Side-chain replacements in a minibinder against a bacterial ABM domain-containing protein

The target is an ABM domain-containing protein from bacteria.

Target sequence: MIVAISRFRAAPEDAERLVARFQERARRVDAHEGFLGLEVLRSFERSPELLLVTRWRDKEAMRSYFQSEDFRKAKEASAEQEGATFAIYEVVGT

Starting binder sequence: SEGEEQFALAIFRFFGGSDPELIRRARRVFRDPRLAWEAIDAIARLPEDNEAKVERIIARLERKLQ

Folding the sequences together gives this model.
Amino acid sequence: MIVAISRFRAAPEDAERLVARFQERARRVDAHEGFLGLEVLRSFERSPELLLVTRWRDKEAMRSYFQSEDFRKAKEASAEQEGATFAIYEVVGT
Amino acid sequence: SEGEEQFALAIFRFFGGSDPELIRRARRVFRDPRLAWEAIDAIARLPEDNEAKVERIIARLERKLQ
């Protein structure tokens, strides 16, 4: 299983808007073979850190997503957020 | 920007970029935002993990820095 994590810092007034954008992205990604789910995490600060956590069956599923229009749109949106980071992990223990 | 560099590095590592010297070369390329996006597009098209093909992409883009 592969986990991708996008991290954003949000101003208080932007947090709800960003959560809504991530939820909309999740609805589009559901059609991709091997997509297992999405979670949006929010830290407890007033200017919260938001995590978009996506889970994928395997590397092939995520590689196929990387070639999609939905990924191209997602990376453009991430580029607009200052300080955004992106990391990819393999699950090696449960 | 730093965002593009980190994004390109995540893709680079996902597709098999692990050699420390190759990582150093890749970071120099990815500091140029245009080349970072070009690298993301080229590497994401690889059908499987392949460090040799990743290295060839980095080498091609390094020539654009020169």

Every structure and every effect on binding described here is a computer prediction, not a measurement.

The first candidate has glutamine in place of Phe14 and threonine in place of Ala44. Phe14, in the binder's first helix, rests against target Lys59, Met62, Phe66 and Ile88, while Ala44, in the third, has a backbone hydrogen bond with target Gln67. Would you expect the pair to loosen the binder's hold?

Result: Yes, the predicted hold is far looser, and the starting design remains the incumbent, or best so far. No reliable bound arrangement emerges. Trading a well-packed ring for a polar amide is a plausible cause, but the two replacements cannot be separated.

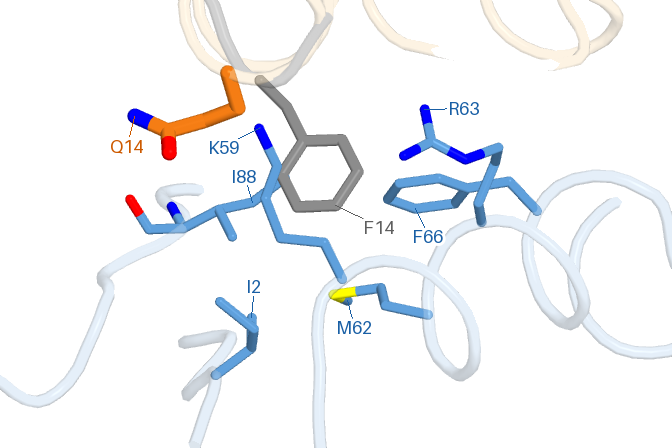
Glutamine in place of Phe14, overlaid on the earlier design's pose, with the old side chain gray, the new one orange, and target residues including Lys59, Met62, Phe66 and Ile88 blue. Dashes in these pictures mark polar contacts in a single prediction; the discussion ignores those that don't recur across predictions.

Binder Gln6, in the first helix, only grazes Thr85 and Phe86 on a target strand. How would you rate serine in its place: helpful, harmful or neutral?

Result: It helps predicted binding, and this candidate becomes the incumbent. Ser6 sits against target Thr85 and hydrogen-bonds to the Phe86 backbone. Binder Gly3 gains a backbone-to-backbone hydrogen bond with target Ala84, and binder Glu2 and Ile40 reach target Thr85 and Phe71, respectively. The shorter side chain probably lets the helix settle closer to the strand.

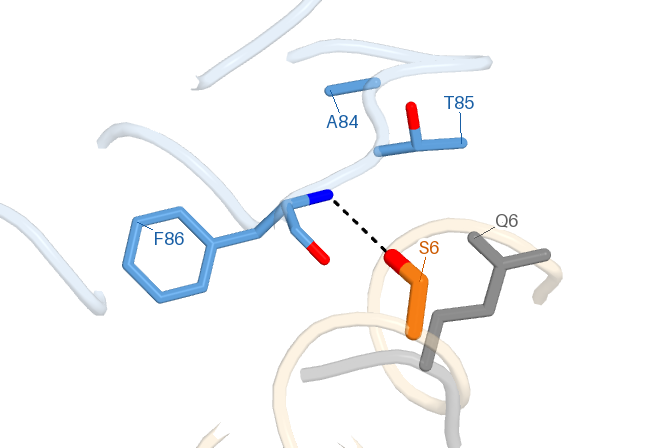
Serine in place of Gln6, beside target Ala84, Thr85 and Phe86.

Trp37, in the binder's third helix, lies against target Lys75 and Ala79. Does glutamine in its place disrupt association?

Result: No, modelled association is about the same, and the incumbent stays. Gln37 keeps the contact with target Lys75 but loses Ala79, while the first helix gains some packing. The large ring appears dispensable.

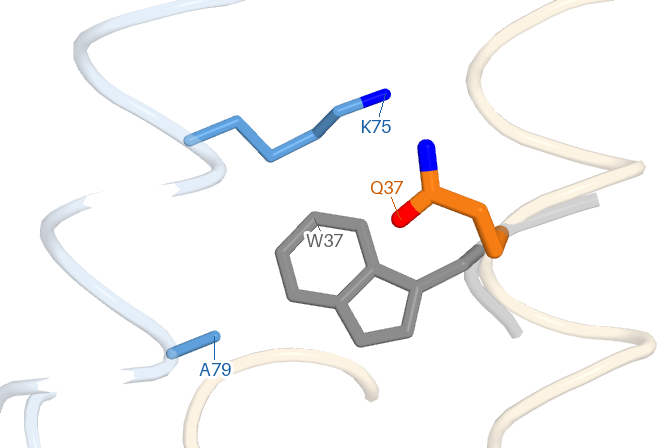
Glutamine in place of Trp37, with target Lys75 and Ala79.

Phe7, in the binder's first helix, contacts target Phe71, Lys75 and Phe86. Does methionine in its place weaken or strengthen the grip?

Result: Neither, the predicted grip is essentially unchanged, and the replacement is not kept. Met7 loses target Lys75 but still meets both aromatic rings, suggesting that a flexible nonpolar chain can do much the same job.

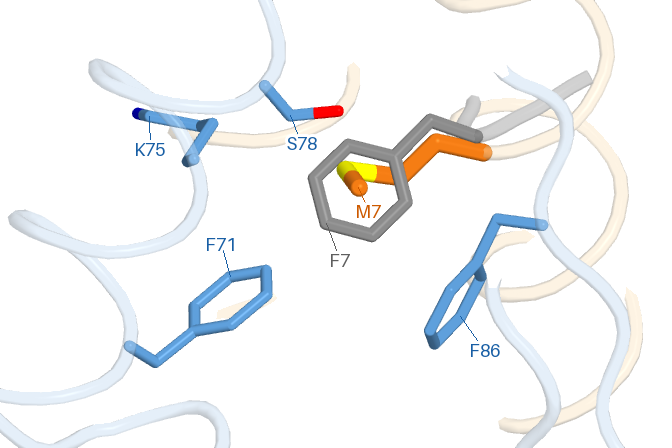
Methionine in place of Phe7, among target Phe71, Lys75, Ser78 and Phe86.

Take isoleucine in place of Glu4, a first-helix residue with no lasting target contact, and arginine in place of Glu48, a loop residue that brushes target Arg63. Would you expect a looser hold?

Result: No, the computed hold is about the same, so the incumbent stands. Ile4 finds no steady partner and Arg48 stays at the fringe, which may explain why even a charge reversal matters little. Binder Glu2 leaves target Thr85 without evident cost.

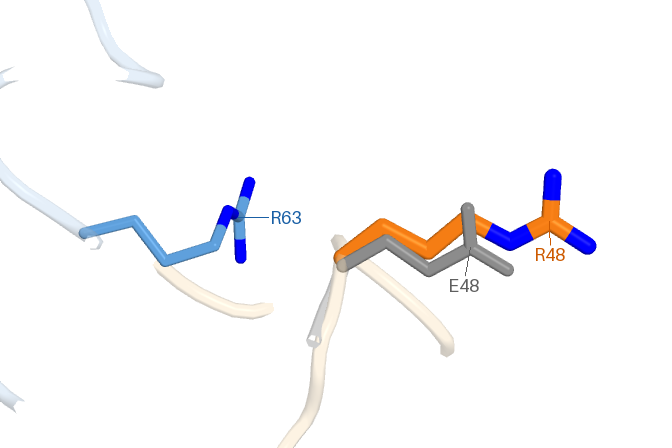
Arginine in place of Glu48, near target Arg63.

Glu2, at the start of the binder's first helix, leans on target Thr85. Is glycine in its place helpful, harmful or neutral?

Result: Neutral in the prediction, and Glu2 is retained. Gly2 only skims target Ala84, and binder Ile40 loses touch with target Phe71. The glutamate's contact seems to contribute little.

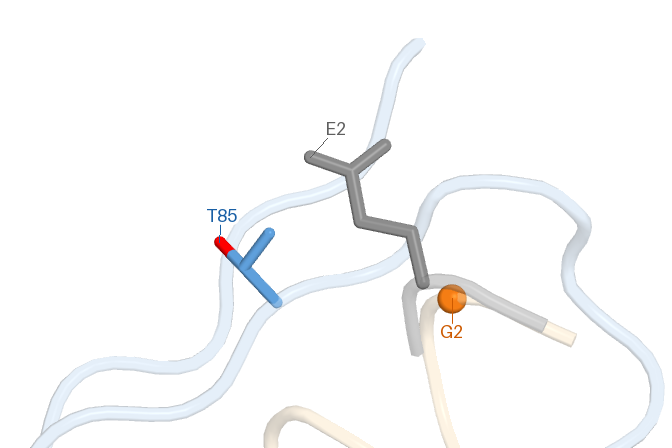
Glycine in place of Glu2, beside target Thr85.

Binder Glu48 makes only glancing contact with target Arg63 from its loop. Does tryptophan in its place disrupt association?

Result: Yes, predicted association is weaker, and the candidate is dropped. Trp48 lies against target Lys59 and Arg63 and hydrogen-bonds to Glu60. However, the backbone hydrogen bonds from binder Gly3 to target Ala84 and from binder Phe14 to target Lys59 disappear. Accommodating the ring may shift the binder away from more valuable interactions.

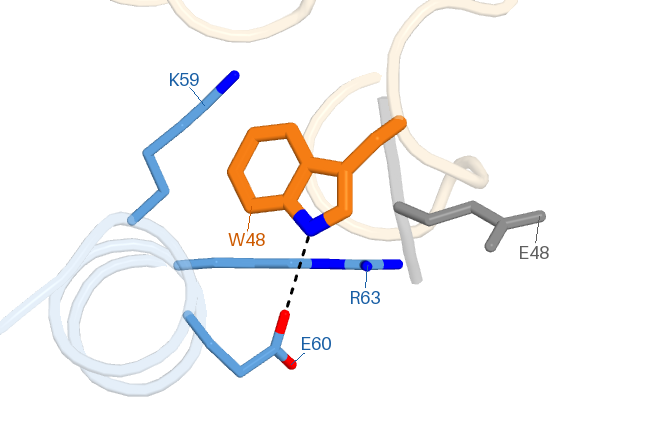
Tryptophan in place of Glu48, with target Lys59, Glu60 and Arg63.

Binder Ser6 touches target Thr85 and hydrogen-bonds to the backbone of Phe86. Could you say whether phenylalanine in place of Ser6 weakens or strengthens the grip?

Result: It greatly weakens the predicted grip, so serine stays. Phe6 still contacts target Thr85 but has no hydroxyl for the hydrogen bond, and binder Glu2 and Ile40 lose their packing. The ring is probably too bulky for so close an approach to the strand.

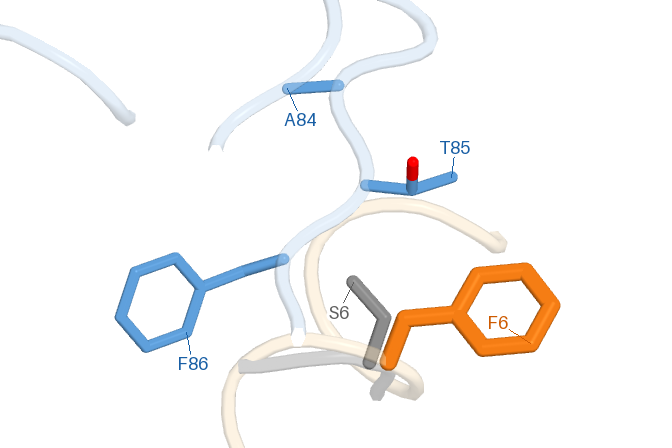
Phenylalanine in place of Ser6, beside target Ala84, Thr85 and Phe86.

Consider tryptophan in place of Phe7 and lysine in place of Ile11, both in the first helix. The phenylalanine meets target Phe71, Lys75 and Phe86, and the isoleucine meets target Phe66. Would you expect the hold to loosen?

Result: Yes, the modelled hold loosens sharply, and neither replacement is kept. Trp7 retains only target Phe86, Lys11 lies against target Phe66 and Phe86, and binder Gly3 and Ala10 lose contacts. An oversized ring and a charge among aromatic residues could each be responsible.

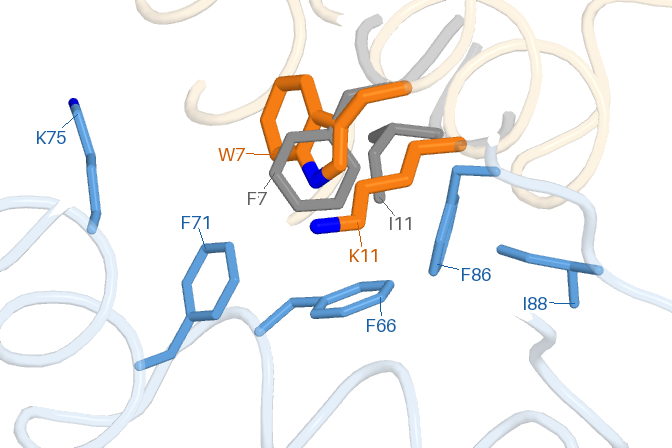
Tryptophan in place of Phe7 and lysine in place of Ile11, with target Phe66, Phe71, Lys75 and Phe86.

In the third helix, a candidate has isoleucine in place of Trp37 and glutamate in place of Arg45. The tryptophan covers target Lys75 and Ala79, and the arginine sits near the like charge of target Arg72. Does the pair help, hurt or make no difference?

Result: It makes little predicted difference, and the incumbent remains. Ile37 has no steady target contact, and Glu45 just brushes target Gln67. Relief of repulsion might offset the lost packing, or both effects may be small.

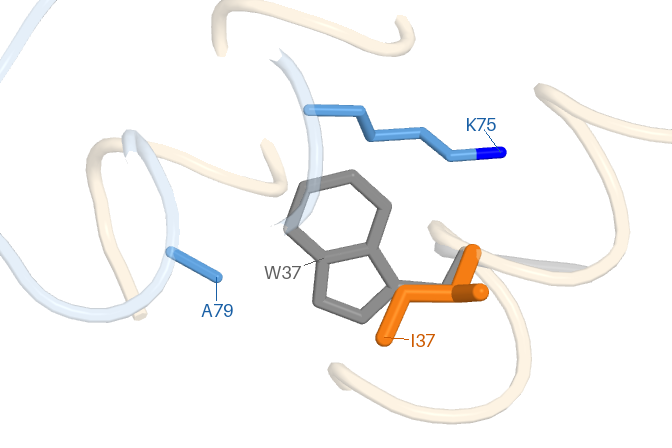
Isoleucine in place of Trp37, with target Lys75 and Ala79.

Pro47, in a binder loop, lightly touches target Arg63 and Gln67. Does tyrosine in its place disrupt association?

Result: Yes, association is predicted to suffer, and proline stays. Tyr47 also grazes target Arg63, so the contacts do not explain the loss. Proline restricts backbone rotation and may help shape the loop.

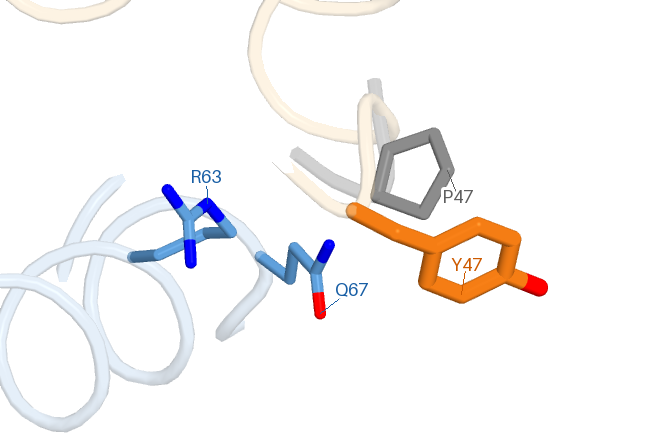
Tyrosine in place of Pro47, near target Arg63 and Gln67.

Now tyrosine in place of Pro47 comes with leucine in place of Ser6, the binder residue that hydrogen-bonds to the backbone of target Phe86. Does the combination weaken or strengthen the grip?

Result: It weakens the computed grip severely and is set aside. Leu6 scarcely reaches target Thr85 and Phe86, and the hydrogen bonds from binder positions 3 and 6 are gone. Tyr47 alone costs less, so leucine probably adds to the damage, consistent with position 6 needing a small hydrogen-bonding side chain.

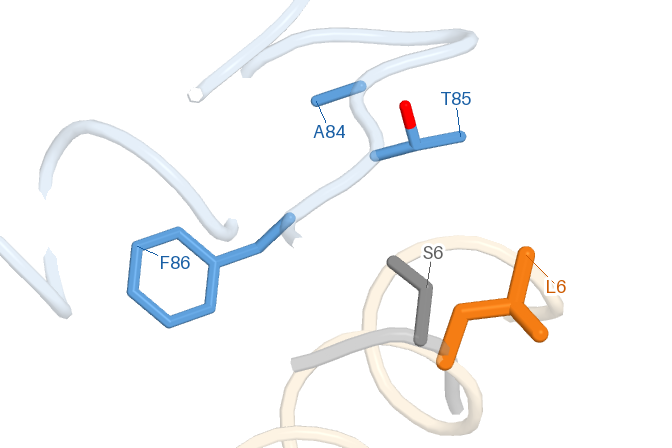
Leucine in place of Ser6, beside target Ala84, Thr85 and Phe86.

Another candidate has methionine in place of Phe7 and isoleucine in place of Ala44. In the incumbent, Phe7 contacts target Phe71, Lys75 and Phe86, while Ala44 only skims target Phe66, Gln67 and Phe71. Would you expect these replacements to loosen the hold?

Result: No, they tighten the predicted hold, and both enter the new incumbent. Ile44 presses against target Phe66 and Phe71 and has a backbone hydrogen bond with Gln67. Met7 rests on target Phe86, and binder Arg45 no longer sits close to target Arg72. Since methionine alone is neutral, the gain probably comes from isoleucine filling space that alanine leaves empty.

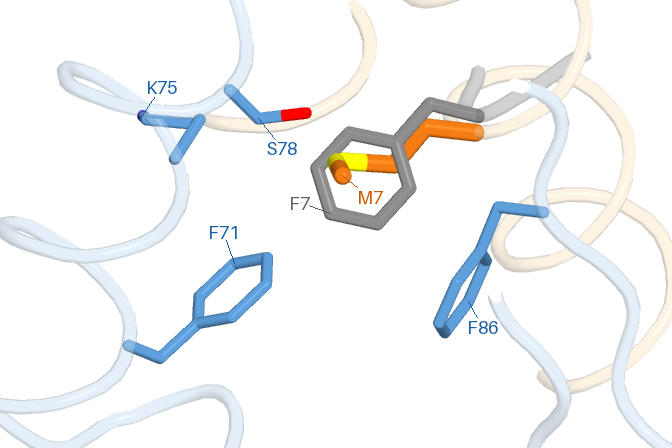
Methionine in place of Phe7, with target Phe71, Lys75, Ser78 and Phe86.

Binder Phe14 now touches target Ile2, Lys59, Met62, Arg63, Phe66 and Ile88, and binder Trp37 still meets target Lys75 and Ala79. How would you rate valine in place of Phe14 together with phenylalanine in place of Trp37?

Result: The pair hurts predicted binding and is not kept. Val14 reaches only target Lys59 and Ile88, and Phe37 only target Lys75, which loses its salt bridge with binder Asp41. An underfilled pocket at position 14 is a reasonable suspect, though this candidate does not isolate it.

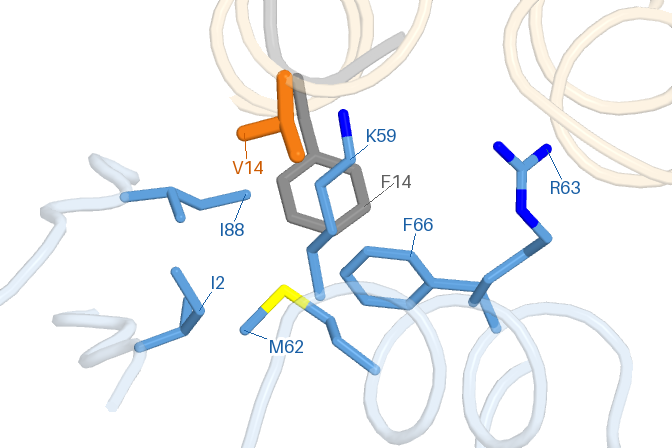
Valine in place of Phe14, among target Ile2, Lys59, Met62, Phe66 and Ile88.

Binder Ile40, in the third helix, rests on target Phe71, and binder Glu48 brushes target Arg63. Does aspartate in place of Ile40, with glutamine in place of Glu48, disrupt association?

Result: Yes, modelled association is badly disrupted, and the incumbent stands. The binder cannot be placed with confidence, leaving no new contacts to interpret. A carboxylate beside an aromatic ring, where shedding water is costly, seems a likelier cause than the mild loop change.

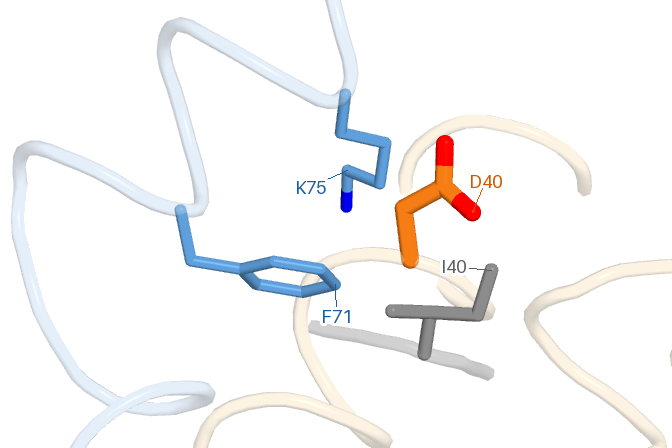
Aspartate in place of Ile40, with target Phe71 and Lys75.

Phe15, in the binder's first helix, lies against target Arg63 and Phe66. Can you tell whether tyrosine in its place weakens or strengthens the grip?

Result: It strengthens the predicted grip, and Tyr15 is carried forward. The ring keeps the same partners, while binder Met7 gains target Lys75 and binder Phe14 loses target Arg63. These shifts do not clearly explain the gain, although a hydroxyl may suit the polar edge of the site.

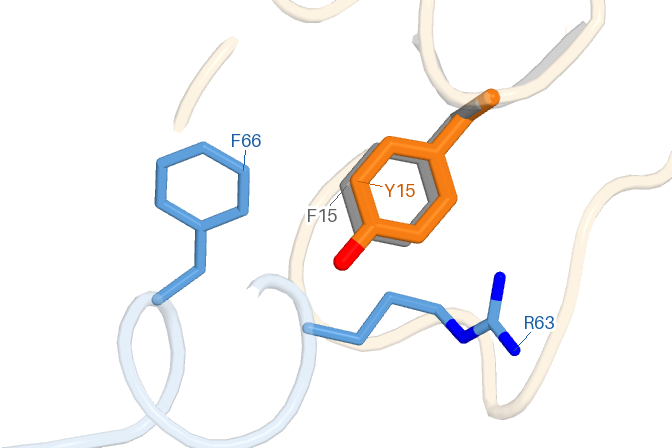
Tyrosine in place of Phe15, beside target Arg63 and Phe66.

In this incumbent, Phe14 nestles among target Ile2, Lys59, Met62, Phe66 and Ile88, with a backbone hydrogen bond to Lys59. Would you expect valine in place of Phe14, on its own, to loosen the hold?

Result: Yes, the computed hold loosens, and phenylalanine stays. Val14 loses target Ile2, Phe66 and the hydrogen bond. Binder Tyr15 makes new contacts with target Lys59 and Met62, but the salt bridge from binder Asp41 is lost. Valine is apparently too short to fill this pocket.

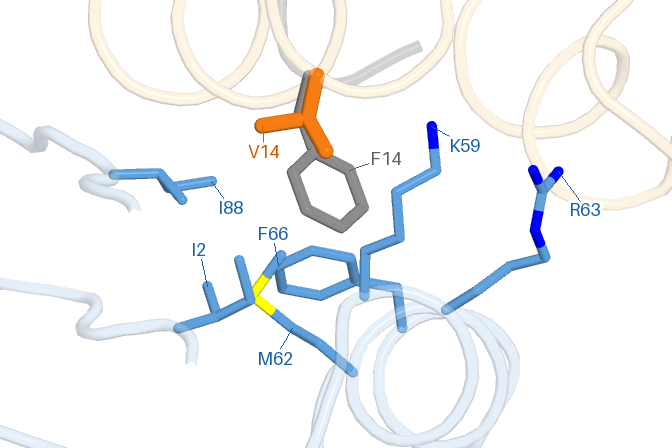
Valine in place of Phe14, with target Ile2, Lys59, Met62, Phe66 and Ile88.

Binder Glu4 has no steady partner on the target, while binder Trp37 covers target Lys75 and Ala79. Is leucine in place of Glu4, with serine in place of Trp37, helpful, harmful or neutral?

Result: Helpful to predicted binding, and the candidate becomes the incumbent. Leu4 takes over the packing against target Lys75 and Ala79. Ser37 hydrogen-bonds to that lysine, and binder Ile40 now touches it too. Removing the ring may make room for leucine, but neither replacement is tested alone.

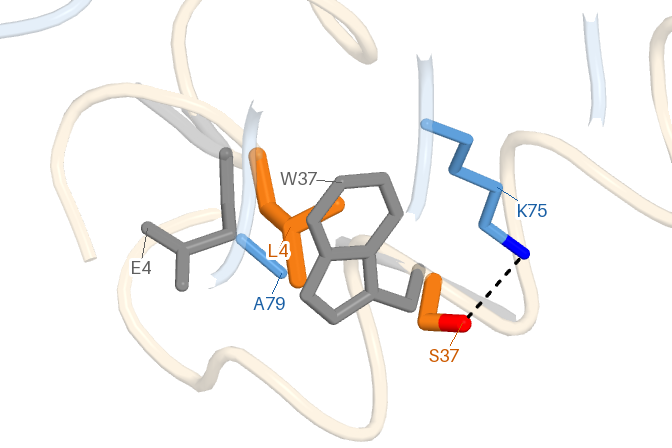
Serine in place of Trp37 and leucine in place of Glu4, with target Lys75 and Ala79.

Ala10, in the binder's first helix, sits against target Phe86, Ala87 and Ile88, and binder Ser37 hydrogen-bonds to target Lys75. Does isoleucine in place of Ala10, with aspartate in place of Ser37, disrupt association?

Result: Yes, predicted association weakens, and neither is adopted. Ile10 keeps the same partners, Asp37 forms a salt bridge with target Lys75, and binder Phe14 loses target Ile2. Isoleucine may push the helix off the strand, or the salt bridge may be a poor exchange for serine's hydrogen bonds.

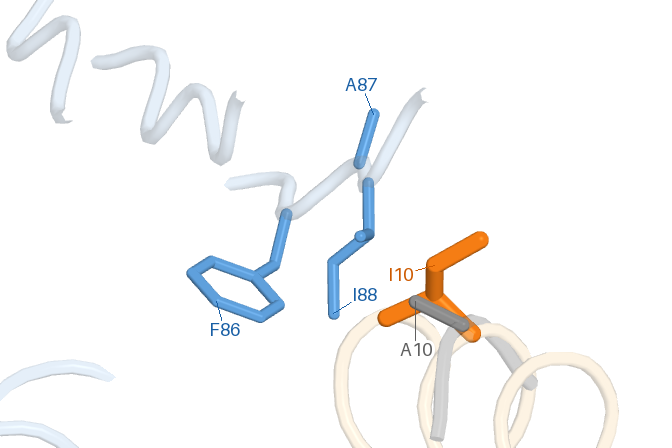
Isoleucine in place of Ala10, beside target Phe86, Ala87 and Ile88.

The best design overall is this last incumbent, which differs from the start by Leu4, Ser6, Met7, Tyr15, Ser37 and Ile44 and is predicted to bind far better.

Final binder sequence: SEGLESMALAIFRFYGGSDPELIRRARRVFRDPRLASEAIDAIIRLPEDNEAKVERIIARLERKLQ

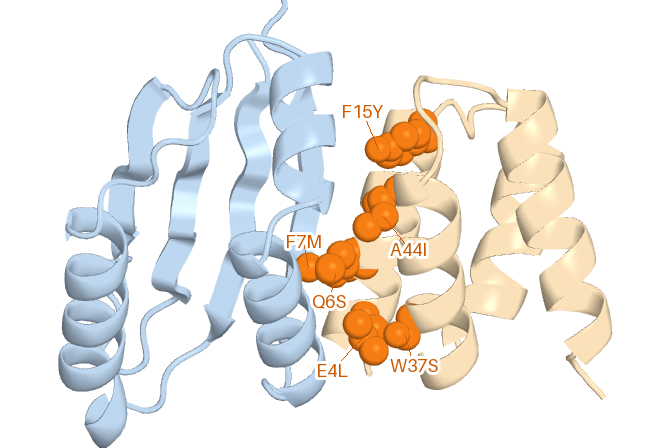
The whole final complex, with the target pale blue, the binder pale orange and the side chains that differ from the start as orange spheres.

The predictions favor a binder that covers target Phe66, Phe71 and Phe86 with nonpolar side chains: methionine or phenylalanine at position 7, and isoleucine at 11, 40 and 44. They favor phenylalanine at 14, filling the pocket by target Met62 and Ile88, with tyrosine beside it at 15. Facing the target strand, small residues do best, with serine at 6 bonding to the backbone and probably alanine at 10.

Around this core, the preferred arrangement surrounds target Lys75 with binder Leu4, Ser37 and Asp41, keeps Pro47 in the binder loop, and pairs binder Asp49 with target Lys59 and Arg63. The predictions argue against bulk at 6, a smaller side chain at 14, tyrosine at 47 and tryptophan at 48. Less certainly, because the evidence comes from paired replacements, they also disfavor charge at 11 or 40 and extra bulk at 7 or 10.